# Tuning a minibinder against a Chitinophagaceae resolvase domain

The target is a resolvase/invertase-type recombinase catalytic domain-containing protein from Chitinophagaceae.

Target sequence: MHRDQQLPDKKISMTDHIKRRAALLARCSSEANVCDQILKLKQAAAGNYHVDPDDIYGDQVGGGSAFSERAELSRLRANIENGSKQYDVVLATDPSRIARTPEGVQELVEWLEQKGVQLRFVQD

Starting binder: MTEQERIVRNTLKKYDKKKPKTSEEAIEVQKESLKKVRKELKKTDFSKKEKRMVIRRLLYGMLMRVDDKEAAEFLKEEDKKVRAEQ

The predicted pose of the binder on its target:
Amino acid sequence: MHRDQQLPDKKISMTDHIKRRAALLARCSSEANVCDQILKLKQAAAGNYHVDPDDIYGDQVGGGSAFSERAELSRLRANIENGSKQYDVVLATDPSRIARTPEGVQELVEWLEQKGVQLRFVQD
Amino acid sequence: MTEQERIVRNTLKKYDKKKPKTSEEAIEVQKESLKKVRKELKKTDFSKKEKRMVIRRLLYGMLMRVDDKEAAEFLKEEDKKVRAEQ
């Protein structure tokens, strides 16, 4: 245990152990309330990740909506691509928030990994 | 940082200075923040769709901060109203 060696009081709070930065990605495909997904992601992120108020990406798209109608996912990808935002993780509730097919989910996973970003799904 | 993101961030900074003690006070602070953002958006030439998304991002930022159940429900209902404005 290294607990005793890390007890220099008052010097540095927990800033030396900066939480990984996360983006929250939500999508409702109907009239369902995307806020419920955001609340689940909030709970999962609490104590584990830093989430800035600008790092919440919520899309409302009806059933059958074209992929191009995902303006917030597009904003997330653009912010990562142009370097204006740097995340360690993207959090979503489950894979269906990303795509209808496993192939579509894997495409985003691989794209994010190329940018040094992990995609994680919270359970429950 | 875009101007849309700056508007949300600035509004949330002021929101964070409020320390409501009751559900009623929490909801009033949320209403004040929404009014402020709508006033700022009137000064812009953003599209109606863009303005709606800015408002929704503010709602999400406040949702991340809220602990009060009634205030959380207010935010969820406001999001429904913004969606219906399309």

All structures and effects here are computed predictions, and real binding may differ.

## 1. R9K and D79Q

Binder R9, in helix 1, forms salt bridges with target D52 and D54 but lies near the like-charged K85. Binder D79, in helix 4, rests against target C35. The substitutions are expected to improve binding, and both are carried forward.

K9 holds no lasting contact, while Q79 lies against target N33, V34 and C35 and hydrogen-bonds to Q60. Longer reach at 79 or relieved repulsion at 9 may contribute.

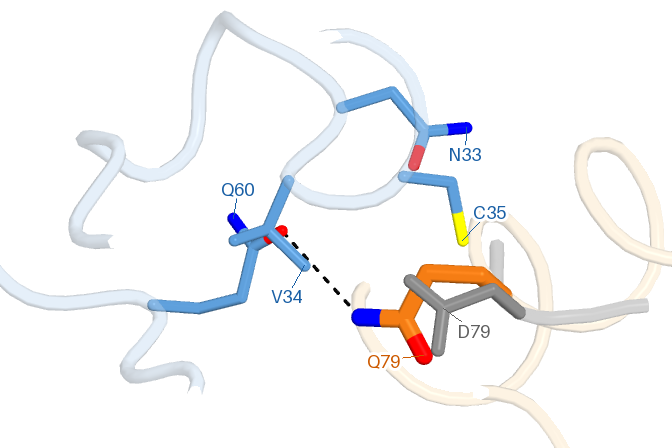
D79Q beside target N33, V34, C35 and Q60, with the old side chain gray, the new one orange and the target blue. Only one of the repeated predictions is pictured each time, with dashes for its possible hydrogen bonds; the description keeps to bonds found in a majority of the models.

## 2. Y60E and R83S

Binder Y60, in helix 3, covers target V34, I38, I56 and G58, hydrogen-bonding to the G58 backbone. Binder R83, in helix 4, touches target Q60 and bonds to the S30 and A32 backbone. This mutant's predicted affinity falls sharply.

No reliable binding arrangement emerges. Glutamate probably suits the hydrophobic patch poorly, and serine lacks arginine's reach.

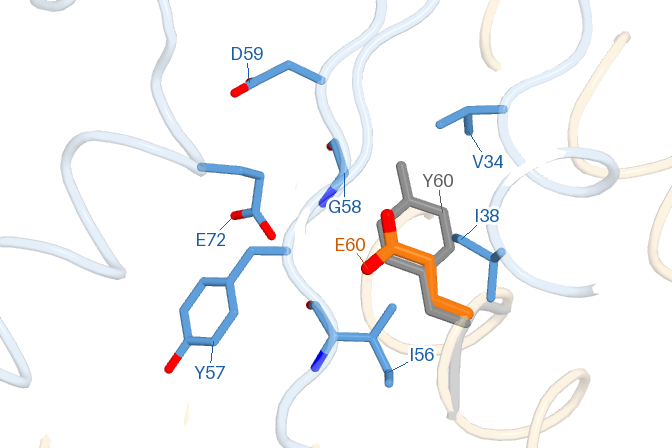
Y60E overlaid on the earlier pose, near target V34, I38, I56 and G58.

## 3. Y60F, M64Q and V66T

One turn beyond Y60, binder M64 nestles among target L24, K42, P53 and I56. Its backbone bonds to target K42, as does that of loop residue V66. The prediction is a much poorer binder than the best design so far.

The mutant's placement is uncertain. A polar glutamine in methionine's largely nonpolar site is one plausible cause.

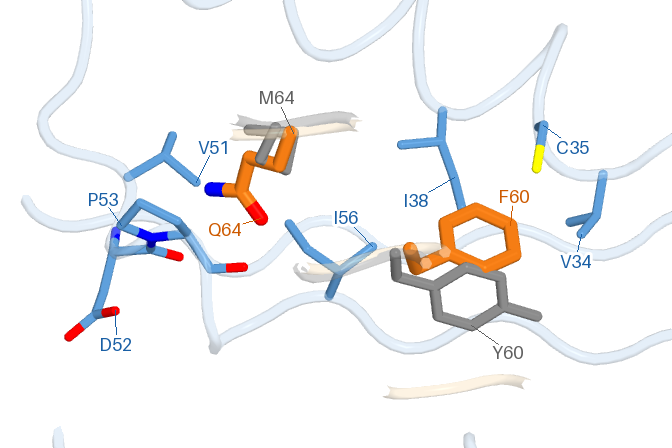
M64Q and Y60F overlaid on the earlier pose, near target V34, I38, P53 and I56.

## 4. R57H and R65M

Both binder arginines sit in helix 3. R57 pairs with target E72 beside R75, while R65 touches target P53 and pairs with D54. Under these substitutions, predicted affinity moves steeply downward.

No convincing complex forms, perhaps because neither replacement offers a dependable positive charge.

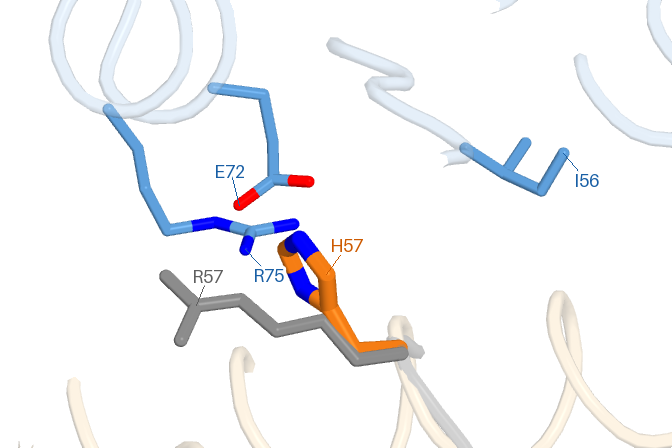
R57H overlaid on the earlier pose, near target I56, E72 and R75.

## 5. E5D, Y60F and L63M

Binder E5, in helix 1, pairs with target R75. Along from Y60 in helix 3, L63 contacts target C35, I38 and L39, and its backbone bonds to K42. What these substitutions do to predicted binding is weaken it greatly.

The binder shifts and D5 loses its partner. F60 leaves target I38 and I56, and M63 keeps only C35. Even conservative replacements appear able to unsettle this hydrophobic fit.

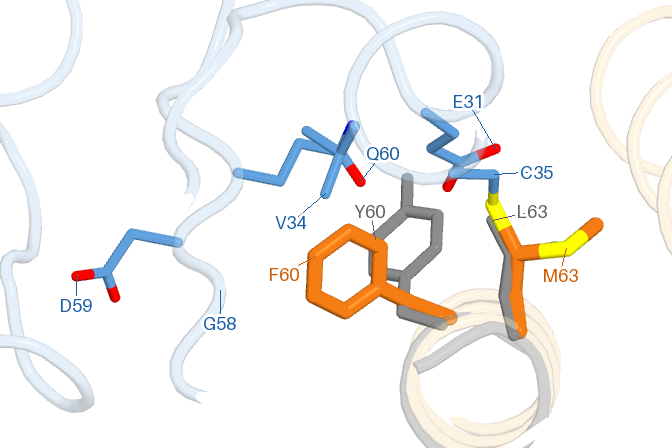
Y60F and L63M near target V34, C35, G58 and Q60, with the old binder overlaid on the new pose.

## 6. R57Q, L63I and Q79T

Binder R57 pairs with target E72, L63 covers C35, I38 and L39, and Q79 bonds to Q60. With these substitutions installed, the binder is predicted to prove far inferior.

I63 preserves leucine's contacts, but Q57 moves to target D54 and T79 retains only C35. The lost polar interactions seem the likelier cause.

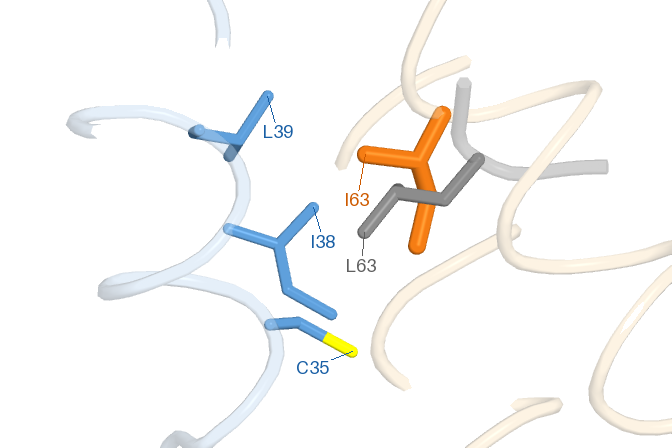
L63I beside target C35, I38 and L39.

## 7. E5K, M53F and Y60V

Binder E5 pairs with target R75, M53 in helix 3 leans on target E72, and Y60 covers the hydrophobic patch. The substitutions are expected to weaken binding severely.

The model finds no dependable pose. Valine may be too small for the patch, and lysine could repel target R75.

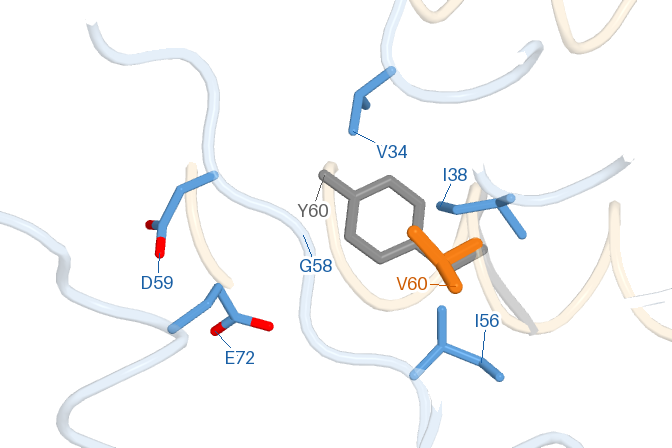
Y60V overlaid on the earlier pose, near target V34, I38, I56 and G58.

## 8. Y60A and L63F

Binder Y60 and L63 both press against target I38. This mutant's computed affinity decreases greatly.

Its position on the target is unresolved. A ring at 63 probably cannot compensate for removing the one at 60.

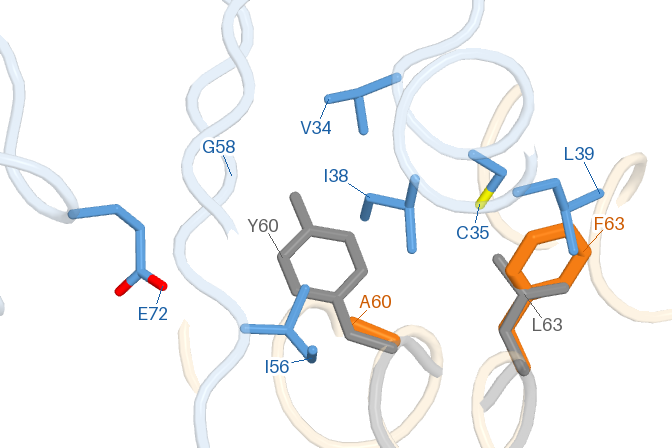
L63F and Y60A overlaid on the earlier pose, near target V34, I38, L39 and I56.

## 9. L12K and Q79S

Binder L12, in helix 1, only grazes target D54, while Q79 spans target N33 to C35 and bonds to Q60. The result is likely a far poorer binder than the best design so far.

K12 finds no stable partner. The pose shifts, with S79 and Y60 bonding to target E31 and R65 losing target D54. These new hydrogen bonds apparently cannot make up for the displacement.

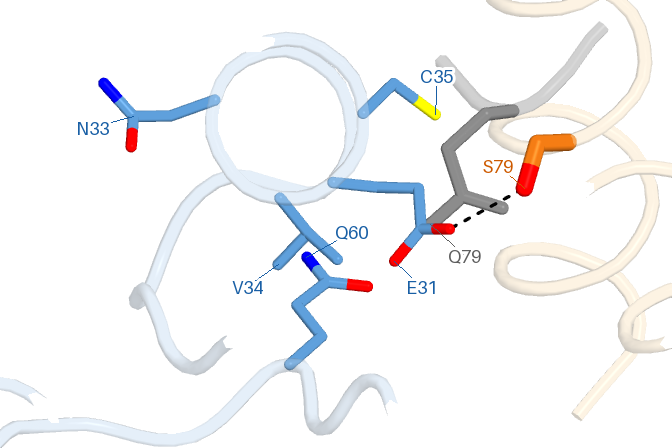
Q79S near target E31, N33, V34, C35 and Q60.

## 10. Y60P and L63Q

Binder Y60 and L63 together cover target V34, C35, I38, L39 and I56. Under these substitutions, modelled affinity drops a long way.

No trustworthy pose results. Proline likely disrupts helix 3, while glutamine brings a polar group to a greasy surface.

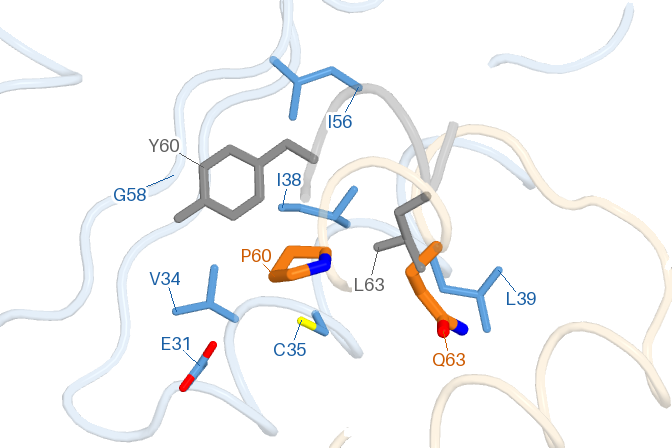
Y60P and L63Q near target V34, C35, I38, L39 and I56.

## 11. Y60H, M64Q and Q79Y

Binder Y60 and M64 share target I56, and Q79 bonds to target Q60. The predicted effect is to weaken binding drastically.

The mutant cannot be placed with confidence. Greater polarity at 60 and 64 may be responsible, as may bulk at 79.

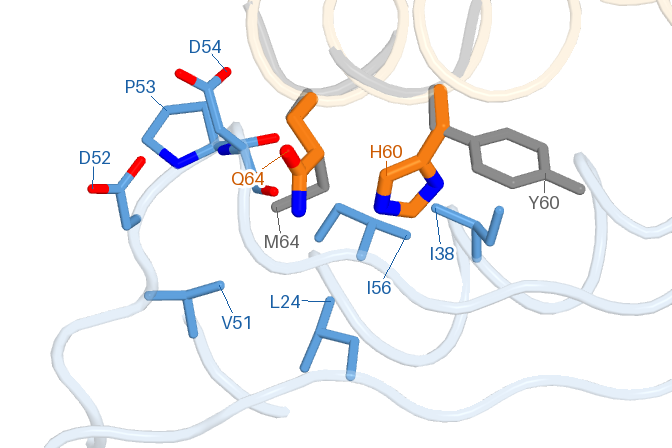
Y60H and M64Q overlaid on the earlier pose, near target L24, I38, P53 and I56.

## 12. L12R and R57M

Binder L12 brushes target D54, and R57 pairs with target E72. With these substitutions installed, the model forecasts a far inferior binder.

The binding arrangement is unclear. Methionine keeps much of arginine's length without its charge, suggesting that the salt bridge matters, though L12R may share the blame.

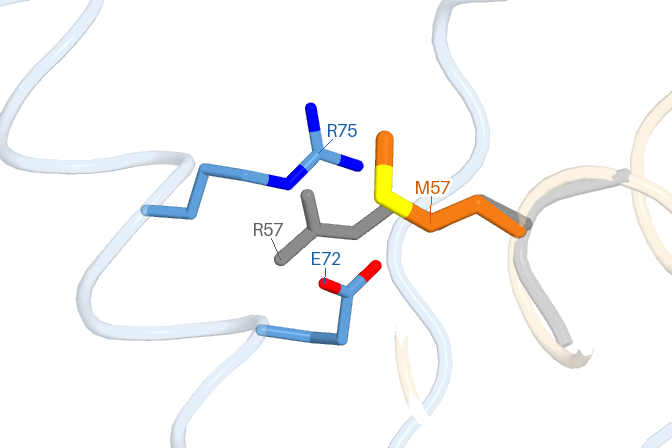
R57M overlaid on the earlier pose, near target E72 and R75.

## 13. L63T, M64Y and V66F

All three binder residues hydrogen-bond to target K42 through their backbones, and L63 and M64 add hydrophobic packing. The substitutions are expected to weaken binding substantially.

Y64 keeps its bond and much of its packing, but T63 reaches only target L39 and F66 just skims K42. Reduced packing and the loss of backbone bonds at 63 and 66 probably contribute.

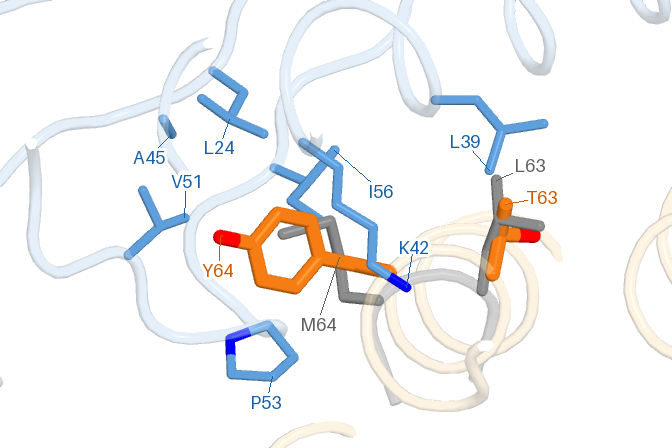
M64Y and L63T near target L24, L39, K42 and I56.

## 14. L59I, G61F and Q79D

In binder helix 3, L59 has no persistent contact and G61 grazes target P53, while Q79 in helix 4 bonds to target Q60. This mutant's predicted affinity increases, making it the best design so far, and all three substitutions stay.

F61 lies against target D54 and I56, I59 brushes C35, and the restored D79 touches only C35. Binder Y60 gains target C35 and M64 gains I38, although Y60 loses its hydrogen bond to G58. Phenylalanine plausibly fills space that glycine leaves empty, but its effect is not isolated. Glutamine at 79 appears dispensable.

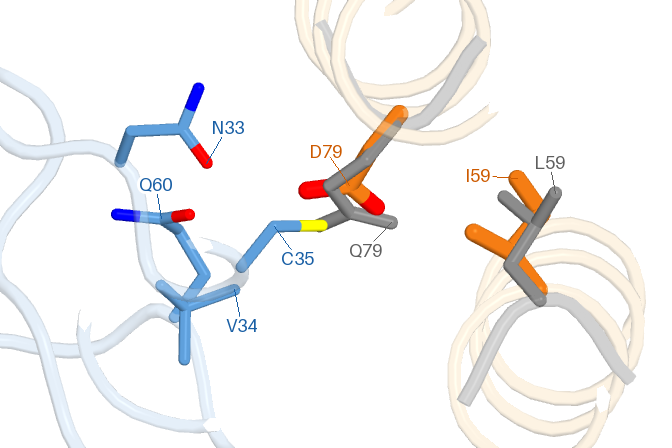
Q79D and L59I near target N33, V34, C35 and Q60.

## 15. R57E and Y60Q

Binder R57 pairs with target E72, and Y60 covers target V34, C35, I38, I56 and G58. This is likely a much weaker binder than the best design so far.

No credible pose emerges. Glutamate could repel target E72, and glutamine lacks tyrosine's broad ring.

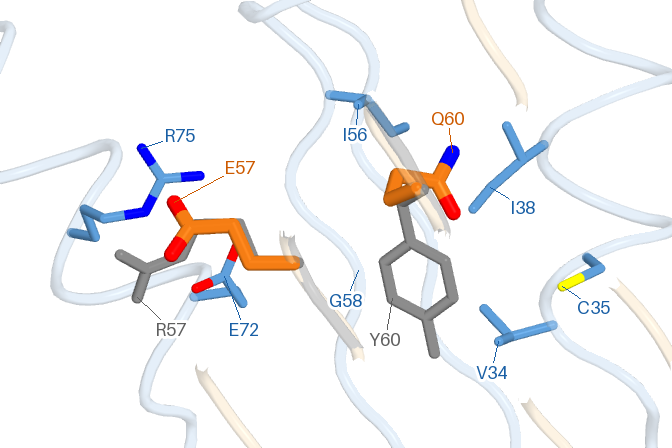
Y60Q and R57E overlaid on the earlier pose, near target V34, I38, I56, E72 and R75.

## 16. E5L and R65K

Binder E5 now only skims target N79, while R65 touches target P53 and pairs with D54. Under these substitutions, computed affinity moves sharply downward.

L5 grazes target D54. K65 keeps P53 but loses the salt bridge, and binder M64 slips off target I38 and P53. Arginine's reach and shape may matter beyond its charge.

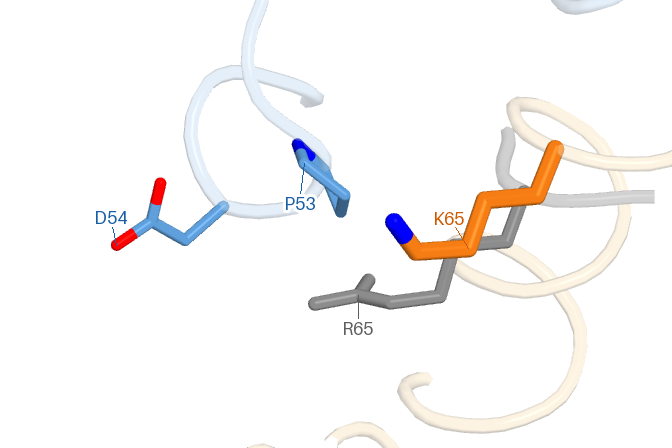
R65K beside target P53 and D54.

## 17. L63Y, R65I and D79N

Binder L63 packs beside target C35 and bonds to K42, R65 pairs with target D54, and D79 touches C35. The modelled effect is to weaken binding greatly.

Y63 keeps the packing but loses the backbone bond, and I65 cannot form a salt bridge. These losses probably outweigh a new hydrogen bond from binder N79 to target N33.

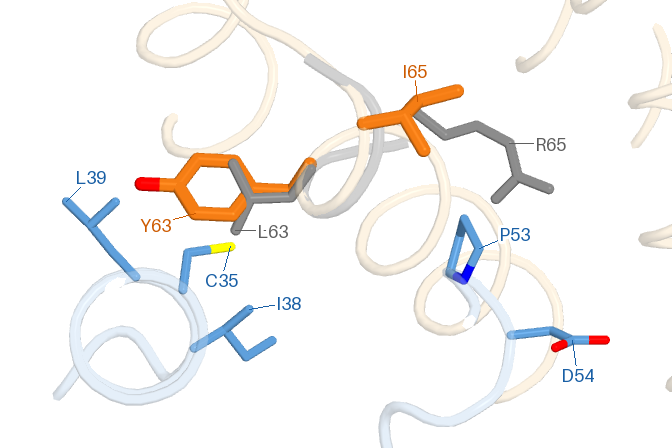
L63Y and R65I near target C35, I38, L39, P53 and D54.

## What the predictions favor

The best design overall is mutant 14, which differs from the start by R9K, L59I and G61F. It has a confidently modelled interface and is predicted to bind far better than the starting binder.

Final binder: MTEQERIVKNTLKKYDKKKPKTSEEAIEVQKESLKKVRKELKKTDFSKKEKRMVIRRLIYFMLMRVDDKEAAEFLKEEDKKVRAEQ

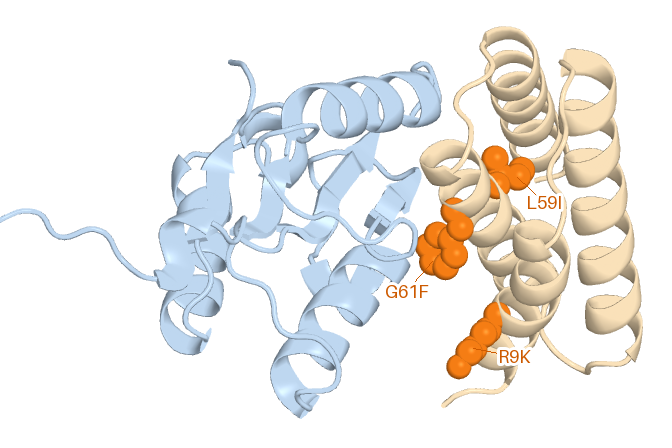
The final complex, with the target pale blue, the binder pale orange and side chains that differ from the start as orange spheres.

Every mutant combines substitutions, so individual preferences are inferences. Binder helix 3 carries the interface. The predictions favor tyrosine at 60, leucine at 63 and methionine at 64 over the target's hydrophobic surface around L24, V34, I38, L39 and I56, with phenylalanine at 61 extending the cover. The backbone at binder positions 63, 64 and 66 should stay within reach of target K42.

At the edges, the predictions favor binder arginines at 57 and 65, paired with target E72 and D54. Binder R56 and R83 meet target Q60, K76 pairs with target D36, and position 79 accommodates aspartate or glutamine beside target C35.

The changes to avoid are shrinking the hydrophobic anchors, making them more polar, putting proline in helix 3 and removing either arginine salt bridge. Even close substitutes, such as phenylalanine at 60 or lysine at 65, appear only in mutants predicted to bind much worse.